Engineer: The target is a cupredoxin domain-containing protein from Alicyclobacillus, possibly just one domain of it: MKRWTIRTLPAALTVGAAFAGVLWPAAPTQAQPQSRTVNVTITDSGFIPNQVLALVNAPITLNITNQGHQVHEFAIPYYRIYTADLQPGQKSTVSFSPWTAGQFDMISDPSGTNQPEFTGKFIVTDQK

The starting binder is a nanobody, numbered sequentially along its chain: EVQLVESGGGLVQAGGSLRLSCVASGIISDDSVLAWYRQPPGNERDWVATIIDGETLYADSVKGRFTVSRDNAKNTLYLQMNSLEPEDTATYYCWDQDSNIWGQGTLVTVSS

Backbone model:
Amino acid sequence: MKRWTIRTLPAALTVGAAFAGVLWPAAPTQAQPQSRTVNVTITDSGFIPNQVLALVNAPITLNITNQGHQVHEFAIPYYRIYTADLQPGQKSTVSFSPWTAGQFDMISDPSGTNQPEFTGKFIVTDQK
Amino acid sequence: EVQLVESGGGLVQAGGSLRLSCVASGIISDDSVLAWYRQPPGNERDWVATIIDGETLYADSVKGRFTVSRDNAKNTLYLQMNSLEPEDTATYYCWDQDSNIWGQGTLVTVSS
Repeated sequence: MKRWTIRTLPAALTVGAAFAGVLWPAAPTQAQPQSRTVNVTITDSGFIPNQVLALVNAPITLNITNQGHQVHEFAIPYYRIYTADLQPGQKSTVSFSPWTAGQFDMISDPSGTNQPEFTGKFIVTDQK
Repeated sequence: EVQLVESGGGLVQAGGSLRLSCVASGIISDDSVLAWYRQPPGNERDWVATIIDGETLYADSVKGRFTVSRDNAKNTLYLQMNSLEPEDTATYYCWDQDSNIWGQGTLVTVSS
């Protein structure tokens, strides 16, 4: 089991009405999984890295930069992750928690033709 | 800032073995995703093996021949390569996914 750094505290609820507010007890501060962050560069010939690893049910953030000279896209269709088309130099950030272990395609298909110009792999492991 | 330095590459005959090392300087958490990649001549950089919190993953082409391991006390990632084949010829890179840092690479040449 991975350890994560907690960055947030629950907010206290203030109640000033005649209705008894529900105050949940202050939960003990728990280790909150820190989102893993991966920088993905899109070139005119592919992704660098061309494989990104994640853990099932652990949050991941992808910082995507198009450093090519052509328009590109970043997508992981299985997880319904799609950026807008990225002009040269444009960036995008996506964050999610993958729920299924396996190997999935990450693609660039800026025309939406279902014929990606290149492919990488998004690998989700269940920690075995 | 994290820096990664690979070593242990060289010329080896087919069937032979090599052990690569990747020494990290700077702060790398114990649960970092550390990986070996390789770039064969004329090809793109391709994934070889990953270790995350003691769990190991391998590309199909190296399963059973390569073993990745980590010594957290020495901040060092290892790749033990056995039963080497000419198609294993490549520059091998260490990558820390969490810091997004690559090493400079170490060349492995496997002769027949």

How does it sit?

Analyst: The structures and outcomes here all come from prediction, with no binding measured. The nanobody lies mostly against the target's strands. In its CDR3, W95, Q97 and N100 gather around target V38, and D98 forms a salt bridge with target R36. Its framework residues Y37, D46 and W47 meet the target from P49 to Q51.

Engineer: In CDR1, binder S32 has no steady contact and V33 rests on target L53. Which way does binding move with S32W and V33T?

Analyst: Downward, in the prediction, and the mutant has no reliable pose. Tryptophan may crowd the site, or threonine's hydroxyl may suit the leucine poorly, but the two cannot be separated.

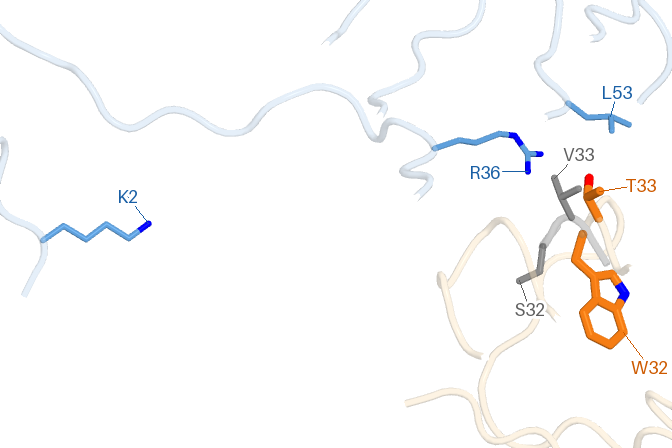
Binder changes S32W and V33T with target K2, R36 and L53, showing old side chains in gray, new ones in orange and target residues in blue. Dashes in these pictures mark polar contacts in a single prediction; the text goes by what most predictions agree on, which may be fewer bonds.

Engineer: Binder Q97 lies against target V38 and hydrogen-bonds to the backbone of target L53. True or false: Q97M costs binding.

Analyst: True, the predicted loss is large, and no placement is convincing. Methionine has similar reach but lacks the amide, so that backbone bond probably helps anchor CDR3.

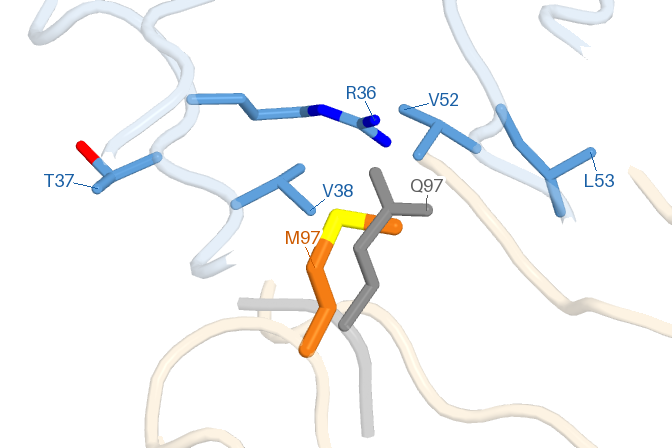
Binder Q97M with target R36, V38 and L53.

Engineer: Binder D53, in CDR2, grazes target Q127. Can the D53N mutant out-bind the parent?

Analyst: Yes, it is predicted to, and it becomes the parent. N53 only brushes target K128, while binder W47 gains a hydrogen bond to target Q51. A neutral side chain may let CDR2 settle differently, though such light contact explains little.

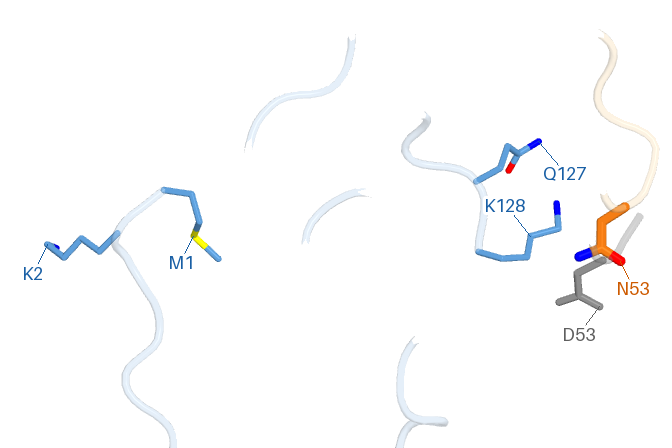
Binder D53N with target Q127 and K128.

Engineer: Binder I52 leans on target L53. Does I52L undermine what the parent does well?

Analyst: No, it improves predicted binding and is carried forward. L52 meets the same target leucine. Moving the side chain's branch may ease the fit, but the contacts show no clear cause.

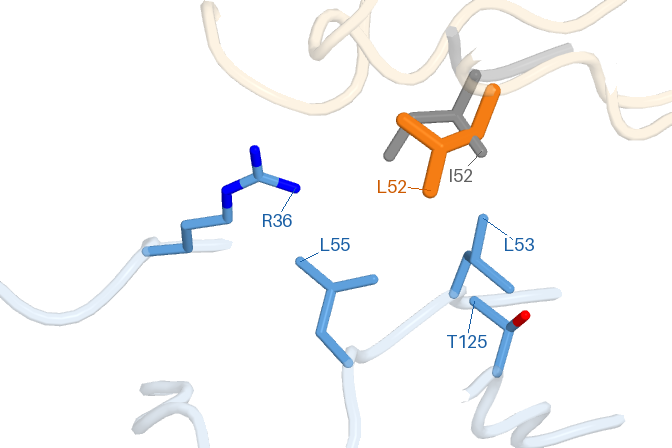
Binder I52L with target R36, L53, L55 and T125.

Engineer: Binder D31 makes a backbone hydrogen bond to target R36. Would the D31N mutant be preferred?

Analyst: No, the parent is expected to bind better. N31 keeps that bond and adds one to target Q34. Elsewhere, binder E44 trades packing against target S45 for a hydrogen bond, and binder W102 loses target P49. The new bond may come at the price of a shifted fit.

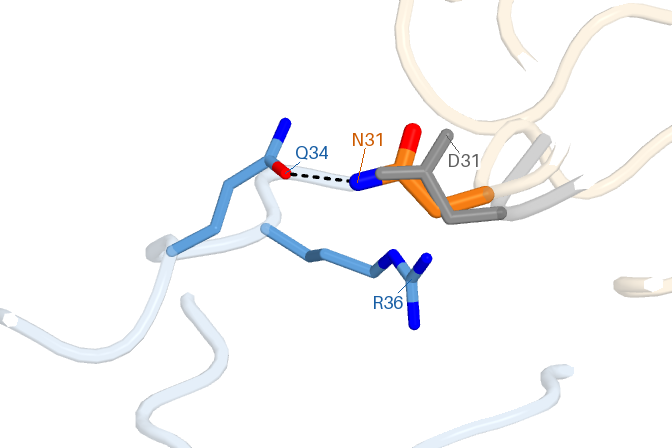
Binder D31N with target Q34 and R36.

Engineer: Binder W95 covers target V38 and P49, and Q97 holds the backbone of target L53. Are W95I and Q97L together better, worse or equivalent?

Analyst: Far worse, by prediction, with no trustworthy pose. Isoleucine offers less surface than tryptophan, and leucine cannot make glutamine's bond. Losing that amide was costly alone, so the part played by W95I is unknown.

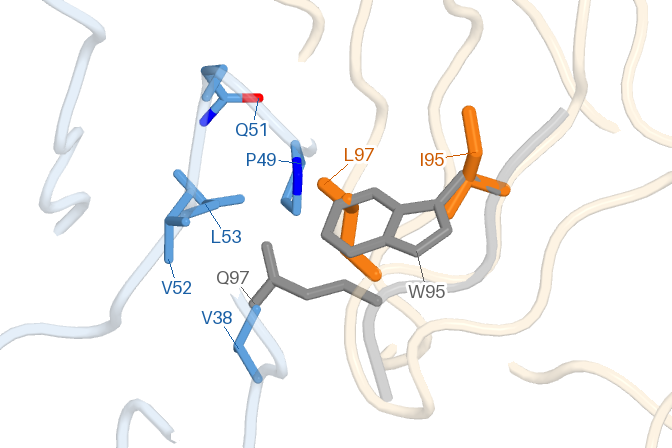
Binder W95I and Q97L, overlaid on the parent's pose, with target V38, P49 and L53.

Engineer: Binder V33 touches target L53, while binder E55 hydrogen-bonds to target T125 and rests against Q127. Where do V33D and E55L take binding?

Analyst: Steeply downward in the model, which cannot place the mutant with confidence. One change puts a charge beside a hydrophobic side chain, and the other removes a hydrogen-bonding group. Either could be responsible.

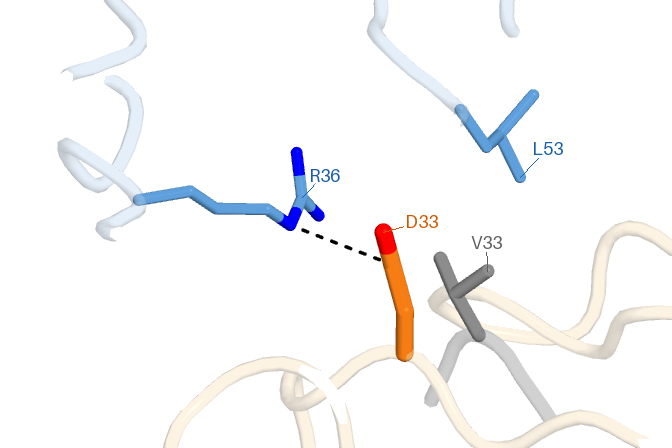
Binder V33D with target R36 and L53.

Engineer: Binder L57 contacts target I123. Binder N100 lies along target V38 and N39, bonding to the backbone of target T37 and N39. True or false: L57H with N100Q costs binding.

Analyst: False, predicted binding rises greatly, and this is the new parent. H57 stays on target I123. Q100 keeps the old contacts and adds a hydrogen bond to the target's N39 side chain, plausibly through its longer reach. The gain comes although binder E44 loses a bond to target T43, L52 eases off target L53, and W95 leaves target V38. Neither change can take sole credit.

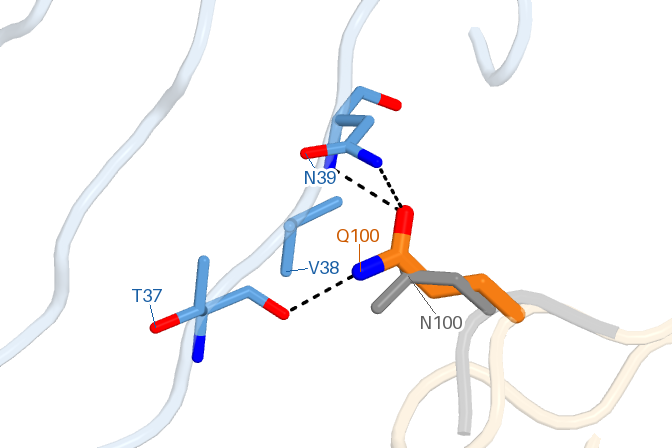
Binder N100Q with target T37, V38 and N39.

Engineer: Binder L52 now only skims the target around L53, and Q97 retains its bond to the target backbone. Can a mutant with L52Q and Q97R out-bind the parent?

Analyst: No, it is predicted to fall far short, and its pose is uncertain. Arginine may be too long for that bond and would bring positive charge near target R36. L52Q could also contribute.

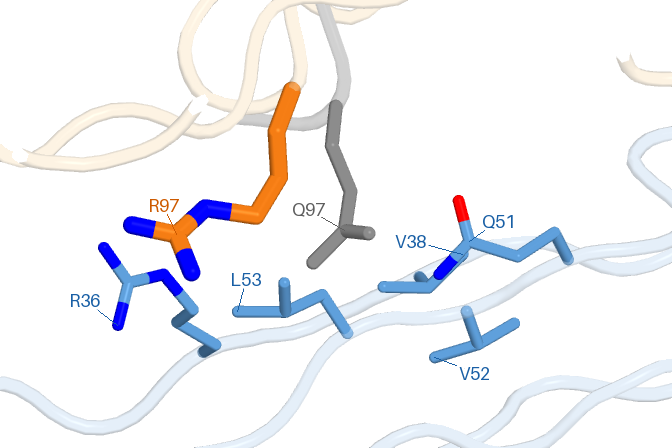
Binder Q97R, overlaid on the parent's pose, with target R36, V38 and L53.

Engineer: Binder D31 still has its backbone bond to target R36. Does D31M undermine the parent?

Analyst: No, it keeps pace in the prediction, and the parent stays. M31 makes the same bond, as a backbone contact allows. Charge seems dispensable here, so losing it is unlikely to explain the D31N result.

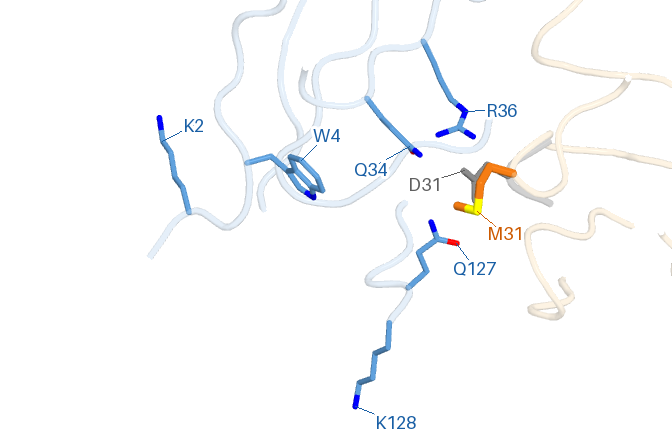
Binder D31M with target Q34, R36 and K128.

Engineer: Binder H57 sits against target I123. Would the H57R mutant be preferred?

Analyst: No, the parent is predicted to bind far better. R57 still touches target I123, and binder W95 regains target V38. However, binder W47 loses target I123 and binder E55 loses its bond to target T125. The long, charged side chain probably disturbs its neighbours.

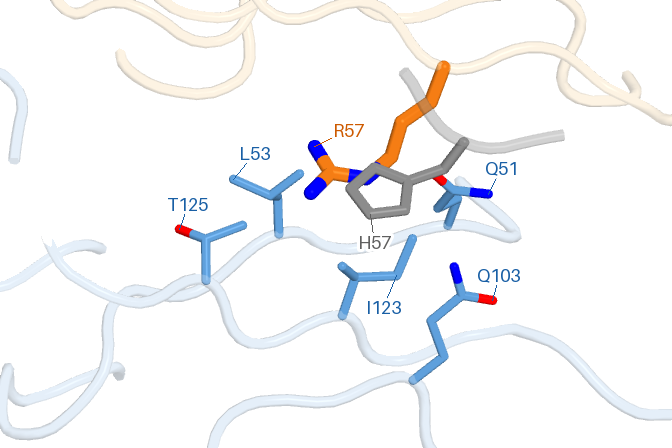
Binder H57R with target Q51, I123 and T125.

Engineer: Binder L52 has only glancing contacts, including target L53 and T125. Is L52A better, worse or equivalent?

Analyst: Equivalent in predicted binding, so L52 stays. Even the small A52 nestles against target L53, suggesting that this parent needs little bulk there.

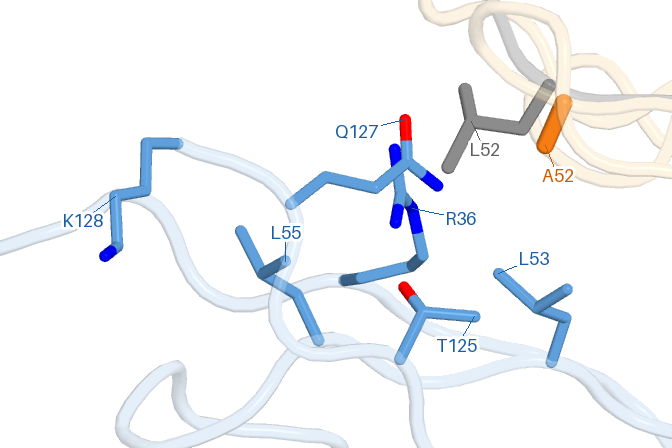
Binder L52A with target R36, L53 and T125.

Engineer: Binder D31 bonds through its backbone to target R36, and binder N53 now rests on target K128. Which way does binding go with D31E and N53Q?

Analyst: It stays about flat in the model, and neither is kept. E31 gives up the backbone bond for packing and a salt bridge with target K128, which Q53 also touches. That lysine ends the chain shown and may be too mobile to reward a new partner.

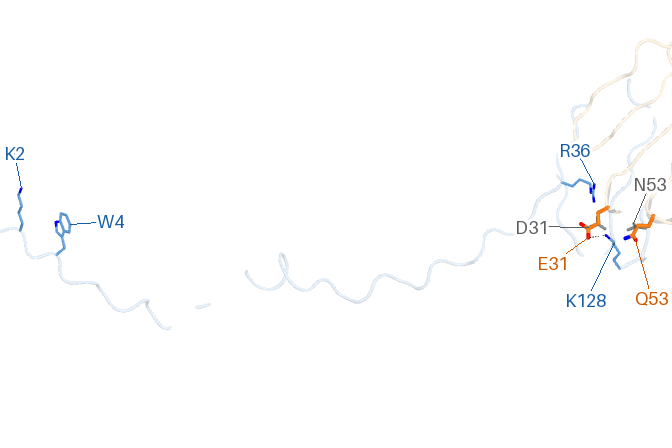
Binder D31E and N53Q with target R36 and K128.

Engineer: Binder E55 bonds to target T125 and lies against Q127. True or false: E55D costs binding.

Analyst: False, predicted binding holds about level, and the parent stands. D55 keeps both contacts, so the shorter acid apparently reaches far enough. Binder T50 and L52 pick up target L53, and E44 bonds to target T43, without evident benefit.

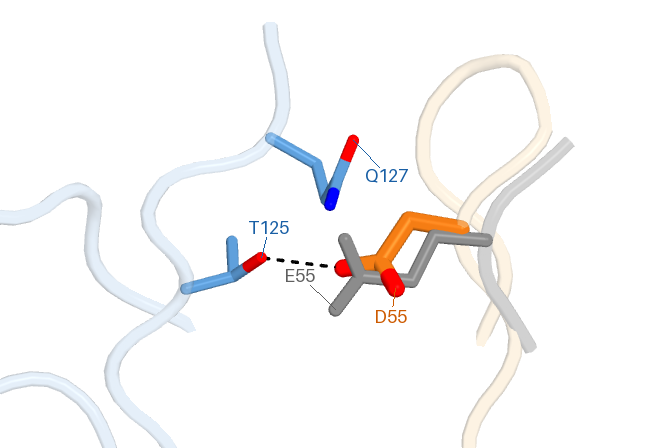
Binder E55D with target T125 and Q127.

Engineer: Binder H57 meets target I123, and Q97 bridges target V38 and the L53 backbone. Can a mutant with H57M and Q97V out-bind the parent?

Analyst: No, it falls far short in the prediction, with no dependable pose. Valine's side chain cannot hydrogen-bond, which fits the other losses at binder position 97. The effect of H57M remains unresolved.

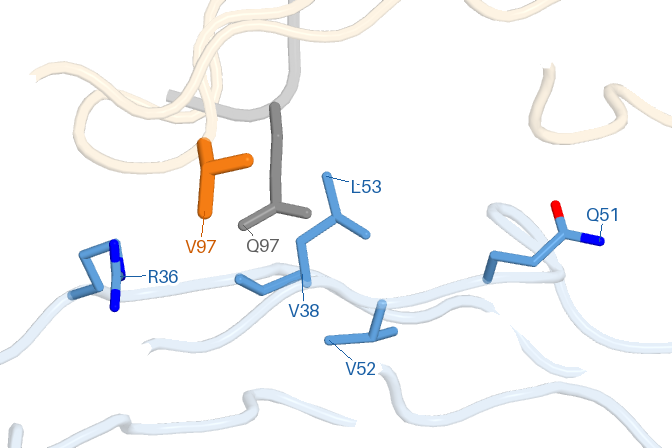
Binder Q97V with target R36, V38 and L53.

Engineer: Binder Q100 bonds to the backbone of target T37 and N39, and to the N39 side chain. Does Q100E undermine the parent?

Analyst: Yes, severely, according to the model. E100 keeps its packing and bonds to target N39 but loses the T37 backbone. Glutamate has almost the same shape but no amide hydrogens to donate, which probably matters here. Binder E55 also ends up near the like-charged target D126.

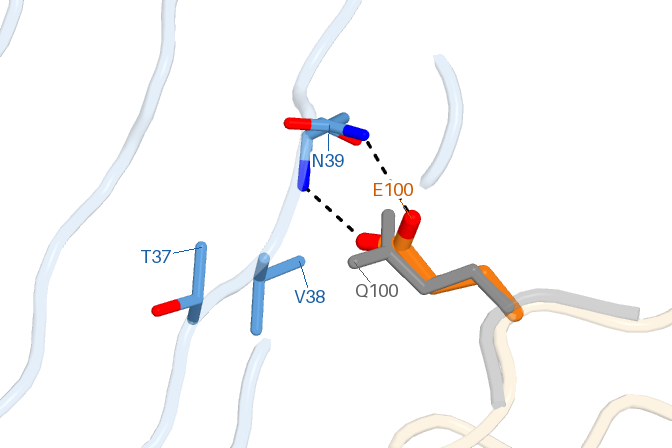
Binder Q100E with target T37, V38 and N39.

Engineer: Binder V33 still rests on target L53. Would the V33I mutant be preferred?

Analyst: Neither is predicted to bind appreciably better, so V33 stays. I33 keeps target L53 and reaches target R36, while binder L52 regains target L53 and E44 bonds to target T43. Valine seems to supply enough hydrophobic surface already.

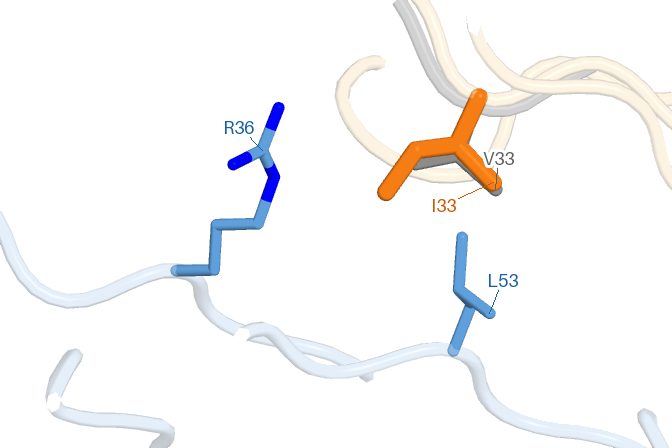
Binder V33I with target R36 and L53.

Engineer: Which design is best overall?

Analyst: The one carrying I52L, D53N, L57H and N100Q. It has a confidently modelled interface and is predicted to bind far better than the start: EVQLVESGGGLVQAGGSLRLSCVASGIISDDSVLAWYRQPPGNERDWVATILNGETHYADSVKGRFTVSRDNAKNTLYLQMNSLEPEDTATYYCWDQDSQIWGQGTLVTVSS

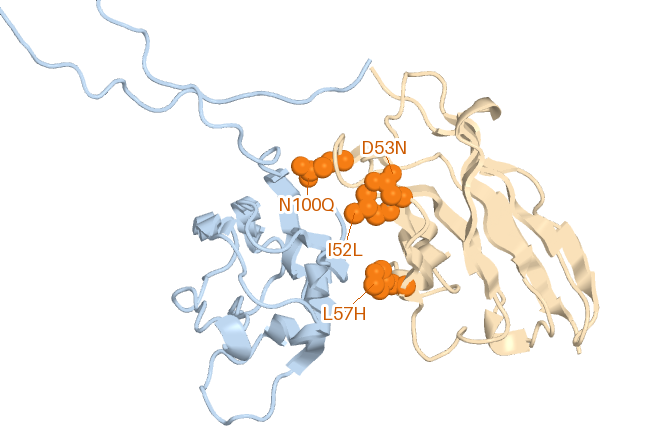
The final complex, with the target pale blue, the binder pale orange and side chains that differ from the start as orange spheres.

Engineer: What does this target want from a binder?

Analyst: Above all, the predictions favor amides that bond to its strand backbone: binder Q97 to target L53, and binder Q100 to target T37 and N39. Around these, the best design sets W95 on target P49 and D98 against target R36, while framework Y37, D46 and W47 hold target P49 to Q51. None of those supporting residues is tested alone.

The predictions also favor valine or isoleucine at binder 33 against target L53, histidine over arginine at binder 57 against target I123, and asparagine over aspartate at binder 53. Either acid serves at binder 55, facing target T125. Binder positions 31 and 52 allow some variety, though asparagine at 31 fares worse.

Avoid replacing binder Q97, putting an acid at binder 100 or placing arginine at binder 57. Polar residues at binder 33 are suspect too, although they appear only in paired changes. Extra contacts alone do not guarantee better predicted binding.